Designing an antibody Fv against a DUF2577 domain protein

The target is a DUF2577 domain-containing protein from Enterococcaceae, or possibly one domain of it: MAGEHLARIIKDSKPKENHLSDMVYGVVTSTSPLTIRVDNRFSITRRHLILSQMVRPLSVTISVTIDGKTGTGSAPVFRSLQSGDRVRMLRISKGQKYYVLDRS

The starting Fv is: VH: QVQLQQSGPRLVRPSQTLSLTCAISGDSITNLDMVWSWIRQSPSRGLEWLGRTYYDESWKNDYAVSVKSRITVNPDTSRNQFTLQLNSVTPEDTALYYCARTIHKGIDDLKFYTDYWGQGTLVTVSS VL: QSALTQPASVSGSPGQSITISCTGTSSDIGRYPYVNWYQQHPDKAPKVLLYEVSKRPSGVSSRFSGSKSGNTASLTISGLQAEDQADYHCSSLNSNSEWVFGGGTKLTVL

This is the structural model for those sequences.
């Protein structure tokens, strides 16, 4: 009686498979709108993608001082995704979302 | 039922601007699964994709390289419509112009094709 | 000049099968799975028949099938019927995320 109730509570508290995350690799097949294909089996459209900063364009301002003279410049850190880019993603939200981590 | 209704002039003089409007009913221009496109058709070149507008964190526009210097596509969310402007037209721009809805939807079975077309507007560019 | 190459015309008799080819490059058909086929009857807008090479939207007959090998996509119409007489257009996404089209193929049902 009590053991059966506890066992049912433990079973119901386990995460279901569709709630788990795993690492997935894909290839960008369109940038506009953004589309990523996984293993030539399925494609993921923009509304199901969450982009990390590492796959968004970022430039930084650099200031360098040499012999008391200061120069400034701009340096790119991350570029926009391009067709053919391989990306590493986390499958989340019961397979409804993919978090795009970086280029691999 | 989705319907795309086109309007605009059918005769345009060379060097002027071709302007067309596409009114959307049965869907919203802000539908995140949709891309709003202009496509033209001529006997000599067949179907030719001109450009698109769609929303992704901001309004995005993409234009065919062949017309990129002359084309503008603008969404109008308040009127649920989008427009085509093609500057500096020549007789080679004479064509049947379509507005169209392109579906971009899915996670397993991606749909990426044009599923609704306007009625078409035959635009003649001549003196 | 269209970016994709189709035959200008094809013909067939009712009940036969015909195939329409669409040849592109390694920057479009040869690289991306986004190959679509459209049917266009006279004085009508095009209507999608196939997407992603071979997939049929709801309401499209299973008589329409598609395939792709290298830089060439093919549309096959089996059990040819009089209402299949129309123009057929292929399209593909290219490396610039632009849609490119073939010149169209006029199908005559004899």
């Amino acid at each position: 009686m009590a053991g059966e109730h506890l066992a049912r509570i433990i079973k119901d508290s386990k995460p279901k498979e569709n709630h788990l995350s795993d690492m997935v690799y894909g290839v960008v097949t369109s940038t506009s709108p953004l589309t990523i294909r996984v293993d030539n089996r399925f494609s993921i459209t923009r509304r199901h993608l969450i982009l990390s900063q590492m796959v968004r364009p970022l430039s930084v301002t650099i200031s360098v001082t040499i012999d008391g003279k200061t120069g400034t410049g701009s340096a790119p850190v991350f570029r926009s995704l391009q067709s053919g880019d391989r990306v590493r993603m986390l499958r989340i939200s019961k397979g409804q979302k993919y978090y795009v981590l970086d280029r691999s | 039922q989705v319907q795309l209704q086109q309007s605009g002039p059918r005769l345009v003089r060379p060097s002027q601007t071709l302007s067309l409007t596409c009114a959307i009913s049965g869907d919203s221009i802000t539908n995140l699964d949709m891309v709003w496109s202009w496509i033209r058709q001529s006997p000599s070149r067949g179907l030719e994709w001109l450009g698109r507008t769609y929303y992704d964190e901001s309004w995005k526009n993409d234009y065919a390289v062949s017309v990129k210097s002359r084309i503008t596509v603008n969404p109008d969310t308040s009127r649920n419509q989008f427009t085509l402007q093609l500057n500096s037209v020549t007789p080679e721009d004479t064509a049947l112009y379509y507005c169209a809805r392109t579906i971009h939807k899915g996670i397993d079975d991606l749909k990426f094709y044009t599923d609704y077309w306007g009625q078409g507007t035959l635009v003649t560019v001549s003196s | 000049q269209s970016a994709l190459t189709q035959p200008a015309s094809v013909s067939g008799s009712p009940g036969q099968s015909i195939t329409i080819s669409c040849t592109g490059t390694s920057s479009d058909i040869g690289r991306y799975p986004y190959v679509n086929w459209y049917q266009q009857h006279p004085d009508k807008a095009p209507k999608v028949l196939l997407y992603e090479v071979s997939k049929r939207p709801s309401g499209v007959s299973s008589r329409f099938s598609g395939s792709k090998s290298g830089n060439t996509a093919s549309l096959t119409i089996s059990g040819l019927q009089a209402e299949d007489q129309a123009d057929y257009h292929c399209s593909s996404l290219n490396s610039n995320s632009e849609w490119v089209f073939g010149g169209g193929t006029k199908l005559t049902v004899l």

The site combines small polar residues (T29, S30, T31, S32, T35, S43, T45), the nonpolar rings of P33 and F42, and several arginines (R37, R41, R46, R47, R56). Target residues have no prefix, while H: and L: mark the binder's heavy and light chains, each numbered sequentially. All structures and outcomes here are computed predictions, not measurements. Each step is compared with the baseline, the best design so far.

What happens with N to D at position H:31 and D to Y at position H:108, where the asparagine has no steady contact and the CDR-H3 aspartate grazes F42 and S43? Predicted affinity increases, and both changes enter the baseline. H:Y108 lies against F42, G95 and Y98, hydrogen-bonding to Y98 and the G95 backbone, while H:D31 finds no partner. The ring is a plausible cause, though the paired changes leave that open.

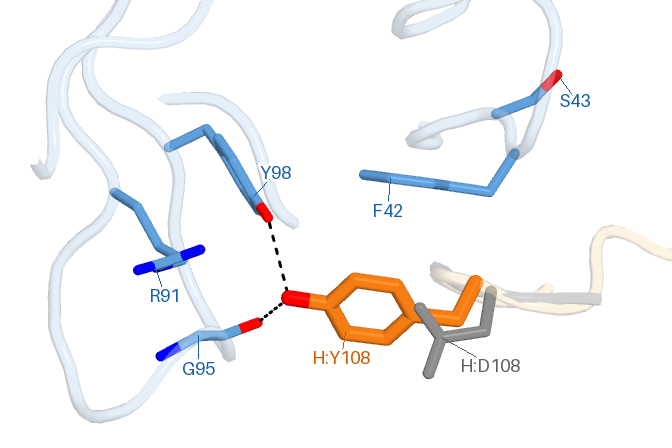
D to Y at position H:108 near F42, G95 and Y98, with the old side chain gray, the new one orange and target residues blue. Here and below, any dashes link polar atoms that lie close in one sampled model; the text goes by what most predictions agree on, which may be fewer bonds.

In CDR-H3, H:H104 rests on P33 and T45 and hydrogen-bonds to T35; in CDR-L1, L:Y34 bonds to T29 and S43. What of H to T at position H:104 with Y to L at position L:34? Predicted affinity decreases sharply. Threonine keeps only P33, and leucine has no stable contact. Lost hydrogen bonds probably contribute, but neither change can be blamed alone.

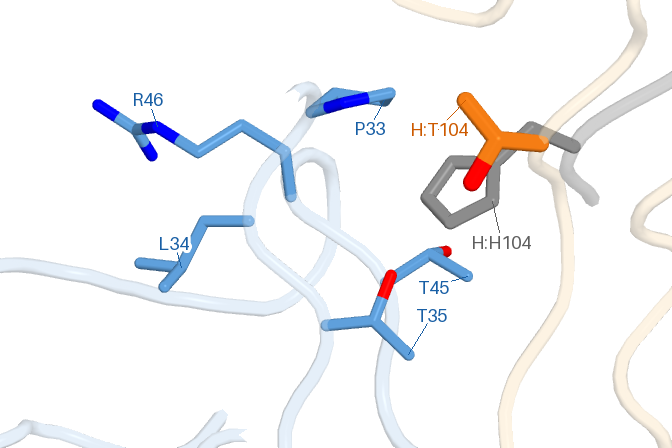
H to T at position H:104, beside P33, T35 and T45.

How does Y to N at position H:108 fare, replacing the ring that meets F42, G95 and Y98? It gives a poorer predicted binder. Asparagine only brushes F42 and S43, apparently too small to cover the same surface.

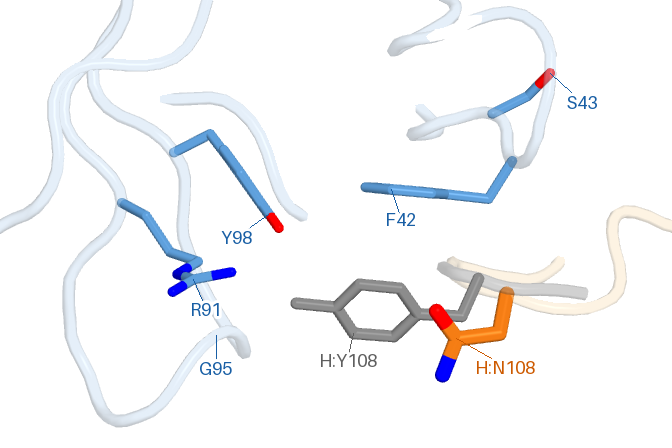
Y to N at position H:108, near F42, G95 and Y98.

And Y to E at position H:108, against those same neighbours? Predicted affinity decreases. Glutamate reaches F42 but neither G95 nor Y98, suggesting that tyrosine's broader packing and hydrogen bonds matter in this baseline.

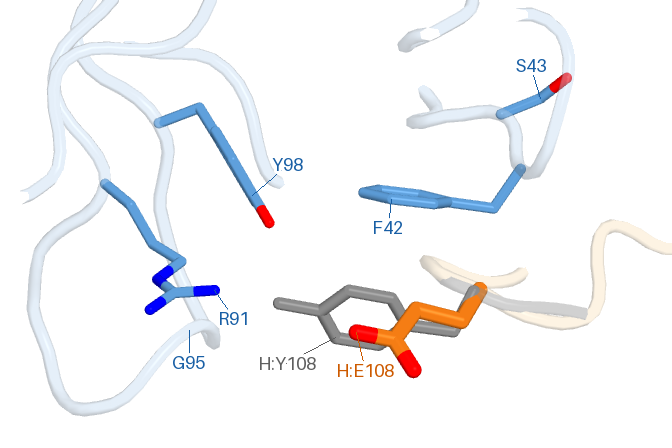
Y to E at position H:108, near F42, G95 and Y98.

The backbone of H:G106 in CDR-H3 hydrogen-bonds to T45. What follows from G to L at position H:106? The variant is a far poorer predicted binder. Leucine merely skims S43 and T45, and the bonds vanish, as do the salt bridges from H:D56 and H:E57 to R46. Having no side chain probably lets glycine bring the backbones together.

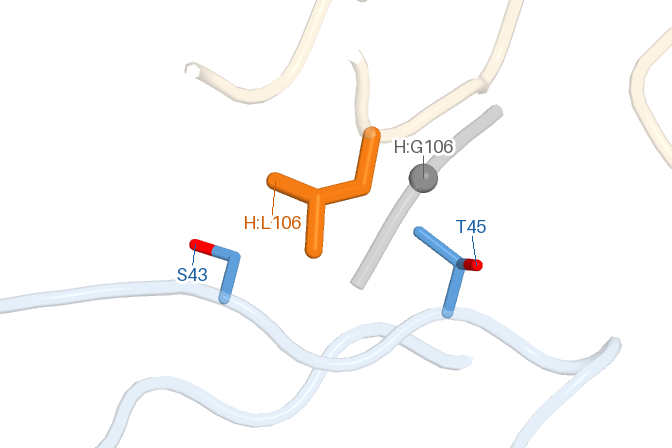
G to L at position H:106, beside S43 and T45.

What about Y to W at position H:108, on F42, G95 and Y98, together with S to N at position L:97, where the CDR-L3 serine bonds to S30 and T31? Predicted affinity decreases. Tryptophan retains only F42. Asparagine still bonds to S30 and T31 but misses the T31 backbone, and L:L93 leaves S30. Either change could be responsible.

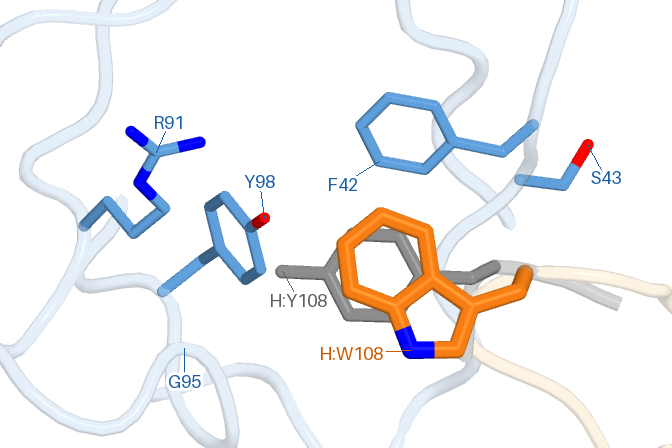
Y to W at position H:108, near F42, G95 and Y98.

In CDR-H3, H:I107 sits against I44, H48, Q96 and Y98. What does I to G at position H:107 do? It makes a better predicted binder, which becomes the baseline. Glycine pairs its backbone with that of S43. In CDR-H1, the H:D31 and H:L32 backbones now bond to R46, and H:D31 forms a salt bridge with R47. Meanwhile R46 loses its bridges to H:D56 and H:E57, and H:Y108 its bond to G95. Removing the branched side chain may let the loops settle into a fit worth those losses.

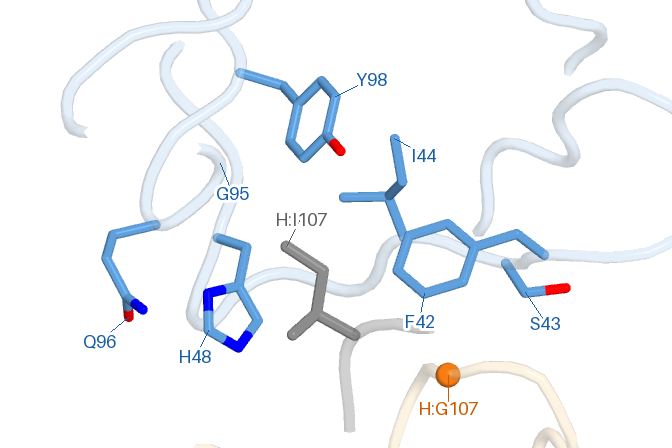
I to G at position H:107, with S43, I44, H48, Q96 and Y98.

Where do D to K at position H:56 and H to S at position H:104 lead, given that the CDR-H2 aspartate touches R46 and the histidine meets P33, T35 and T45? Predicted affinity decreases greatly. The modelled placement is too uncertain to read contacts from. Lysine might repel R46, and serine might forfeit the ring's packing.

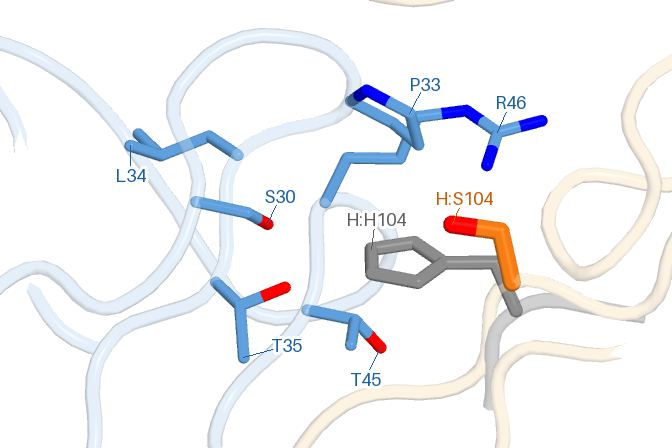
H to S at position H:104, laid onto the baseline's pose near P33, T35 and T45.

H:G107 bonds to the S43 backbone, and L:Y34 both touches and bonds to T29. What comes of G to F at position H:107 with Y to L at position L:34? This is a poorer predicted binder. Phenylalanine preserves the backbone bond, whereas leucine again loses T29. That points toward the light-chain change without clearing the phenylalanine.

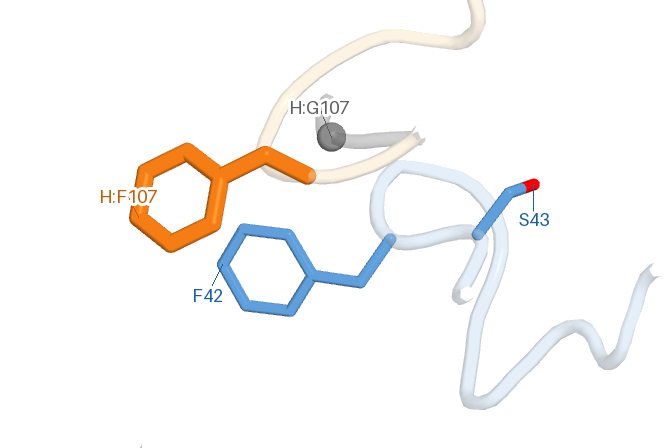
G to F at position H:107, beside F42 and S43.

How about H to Y at position H:104, exchanging one ring for another at P33, T35 and T45? Predicted affinity decreases steeply. Yet tyrosine keeps those contacts and adds a bond to the target's L34 backbone, so local contacts do not explain the result. L:Y32 loses S83 and L:S97 loses T31, hinting that the larger ring shifts the overall fit.

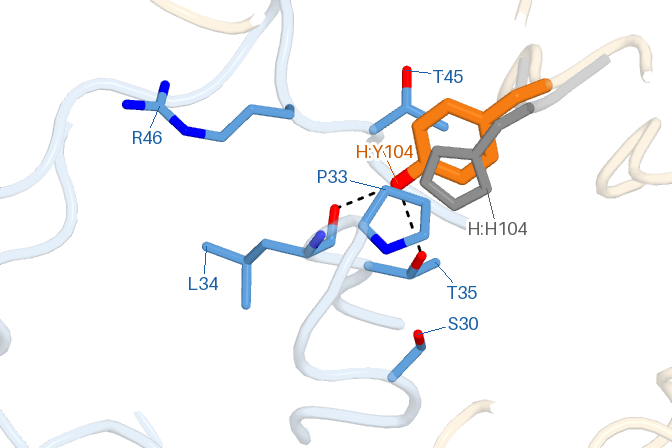
H to Y at position H:104, with target P33, L34, T35 and T45.

H:Y108 now rests on R41 and F42. What does Y to W at position H:108 do on its own? Predicted affinity is about the same, and tyrosine stays. Tryptophan covers the same pair, so either aromatic ring seems adequate here. L:Y34 also loses T29, suggesting that this contact alone is not decisive.

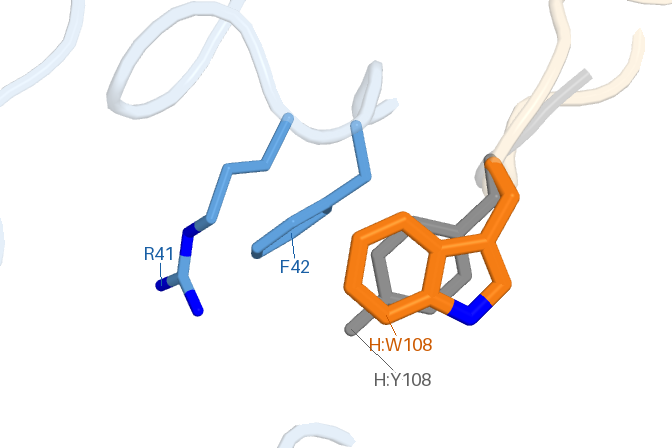
Y to W at position H:108, beside R41 and F42.

In CDR-H2, H:R52 bonds to the S32 backbone and leans on P33. Does R to Q at position H:52 matter? Predicted affinity hardly moves. Glutamine supplies the same hydrogen bond, so the positive charge appears unnecessary.

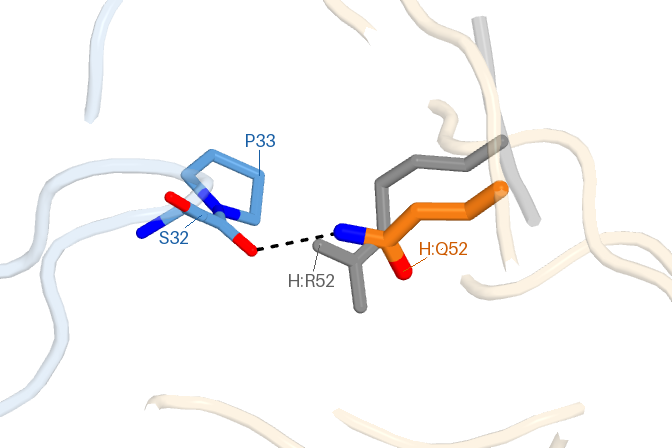
R to Q at position H:52, beside S32 and P33.

What of R to Q at position L:31, a CDR-L1 residue with no lasting target contact? The result is a comparable predicted binder. Glutamine has no partner either, which likely explains the indifference.

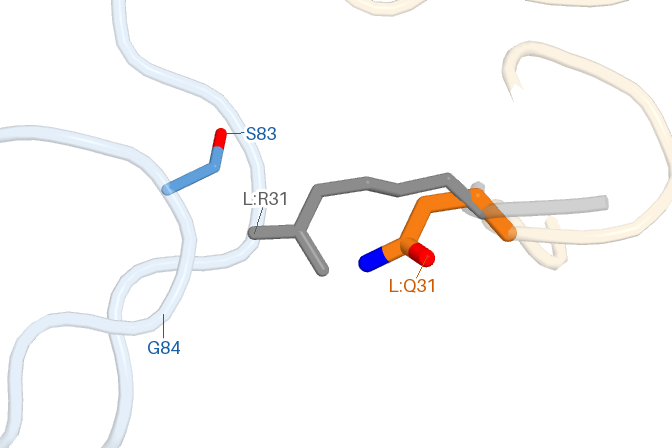
R to Q at position L:31, near S83 and G84.

H:L32 touches R47 and bonds to R46 through its backbone. How does L to K at position H:32 turn out? Predicted affinity holds roughly steady. Lysine keeps both contacts, its long chain presumably standing in for leucine, and the like charge of nearby K97 brings no evident penalty.

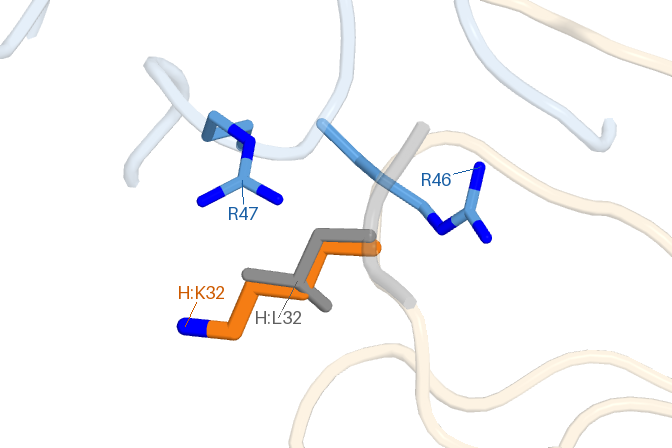
L to K at position H:32, beside R46 and R47.

What happens with M to Y at position H:34, whose backbone bonds to R46, and L to T at position L:93, which grazes S30 from CDR-L3? Predicted affinity is essentially unchanged. Tyrosine keeps the CDR-H1 backbone bond, and threonine has no steady contact, probably giving up little.

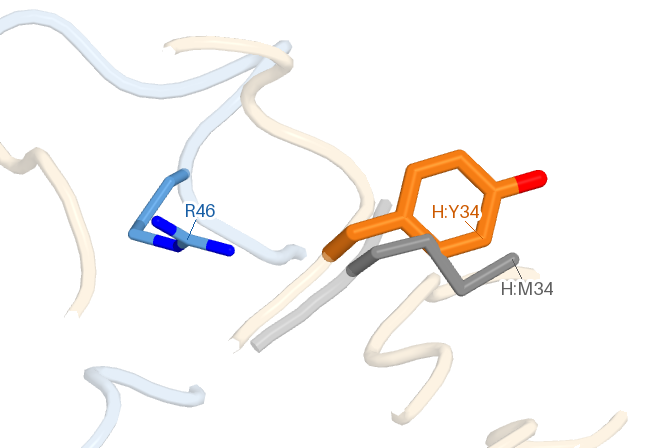
M to Y at position H:34, beside R46.

And R to S at position H:52, shortening the side chain that reaches S32 and P33? It yields a similar predicted binder. Serine holds neither contact, so both seem dispensable.

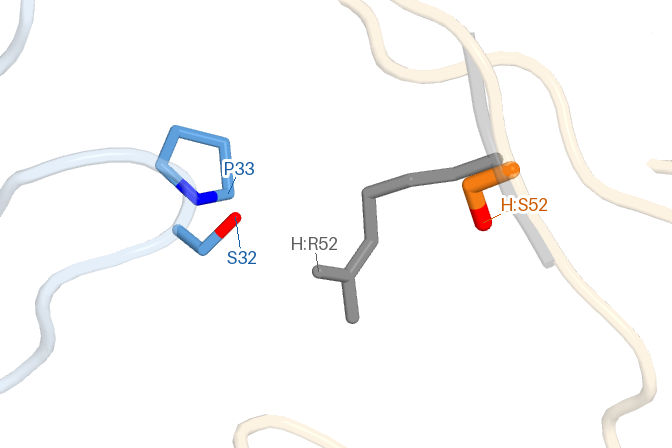
R to S at position H:52, near S32 and P33.

The best design carries N to D at position H:31, I to G at position H:107 and D to Y at position H:108, and is a far better predicted binder than the start: VH: QVQLQQSGPRLVRPSQTLSLTCAISGDSITDLDMVWSWIRQSPSRGLEWLGRTYYDESWKNDYAVSVKSRITVNPDTSRNQFTLQLNSVTPEDTALYYCARTIHKGGYDLKFYTDYWGQGTLVTVSS VL: QSALTQPASVSGSPGQSITISCTGTSSDIGRYPYVNWYQQHPDKAPKVLLYEVSKRPSGVSSRFSGSKSGNTASLTISGLQAEDQADYHCSSLNSNSEWVFGGGTKLTVL

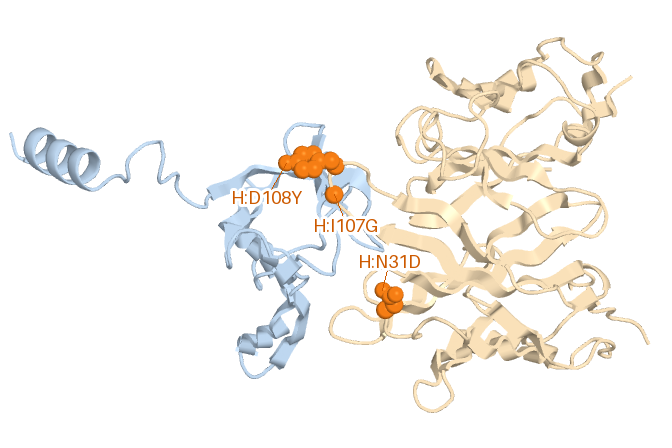
The whole final complex, with the target pale blue, the binder pale orange and side chains that differ from the start as orange spheres.

What, then, does this target want? The predictions favor a CDR-H3 whose backbone bonds to T45 and S43, with glycines at H:106 and H:107. They favor histidine at H:104 against P33, T35 and T45, and an aromatic ring at H:108 over R41 and F42. Around this core, acidic residues meet arginines (H:D31 and H:D33 with R47, H:E57 with R56, L:E52 with R37), though no step isolates their worth.

Positions H:32, H:34, H:52, L:31 and L:93 tolerate the changes tried. The predictions disfavor bulk at H:106, asparagine or glutamate at H:108, and replacing H:H104, even with tyrosine. More tentatively, since the evidence comes from paired changes, they favor keeping L:Y34, L:S97 and H:D56.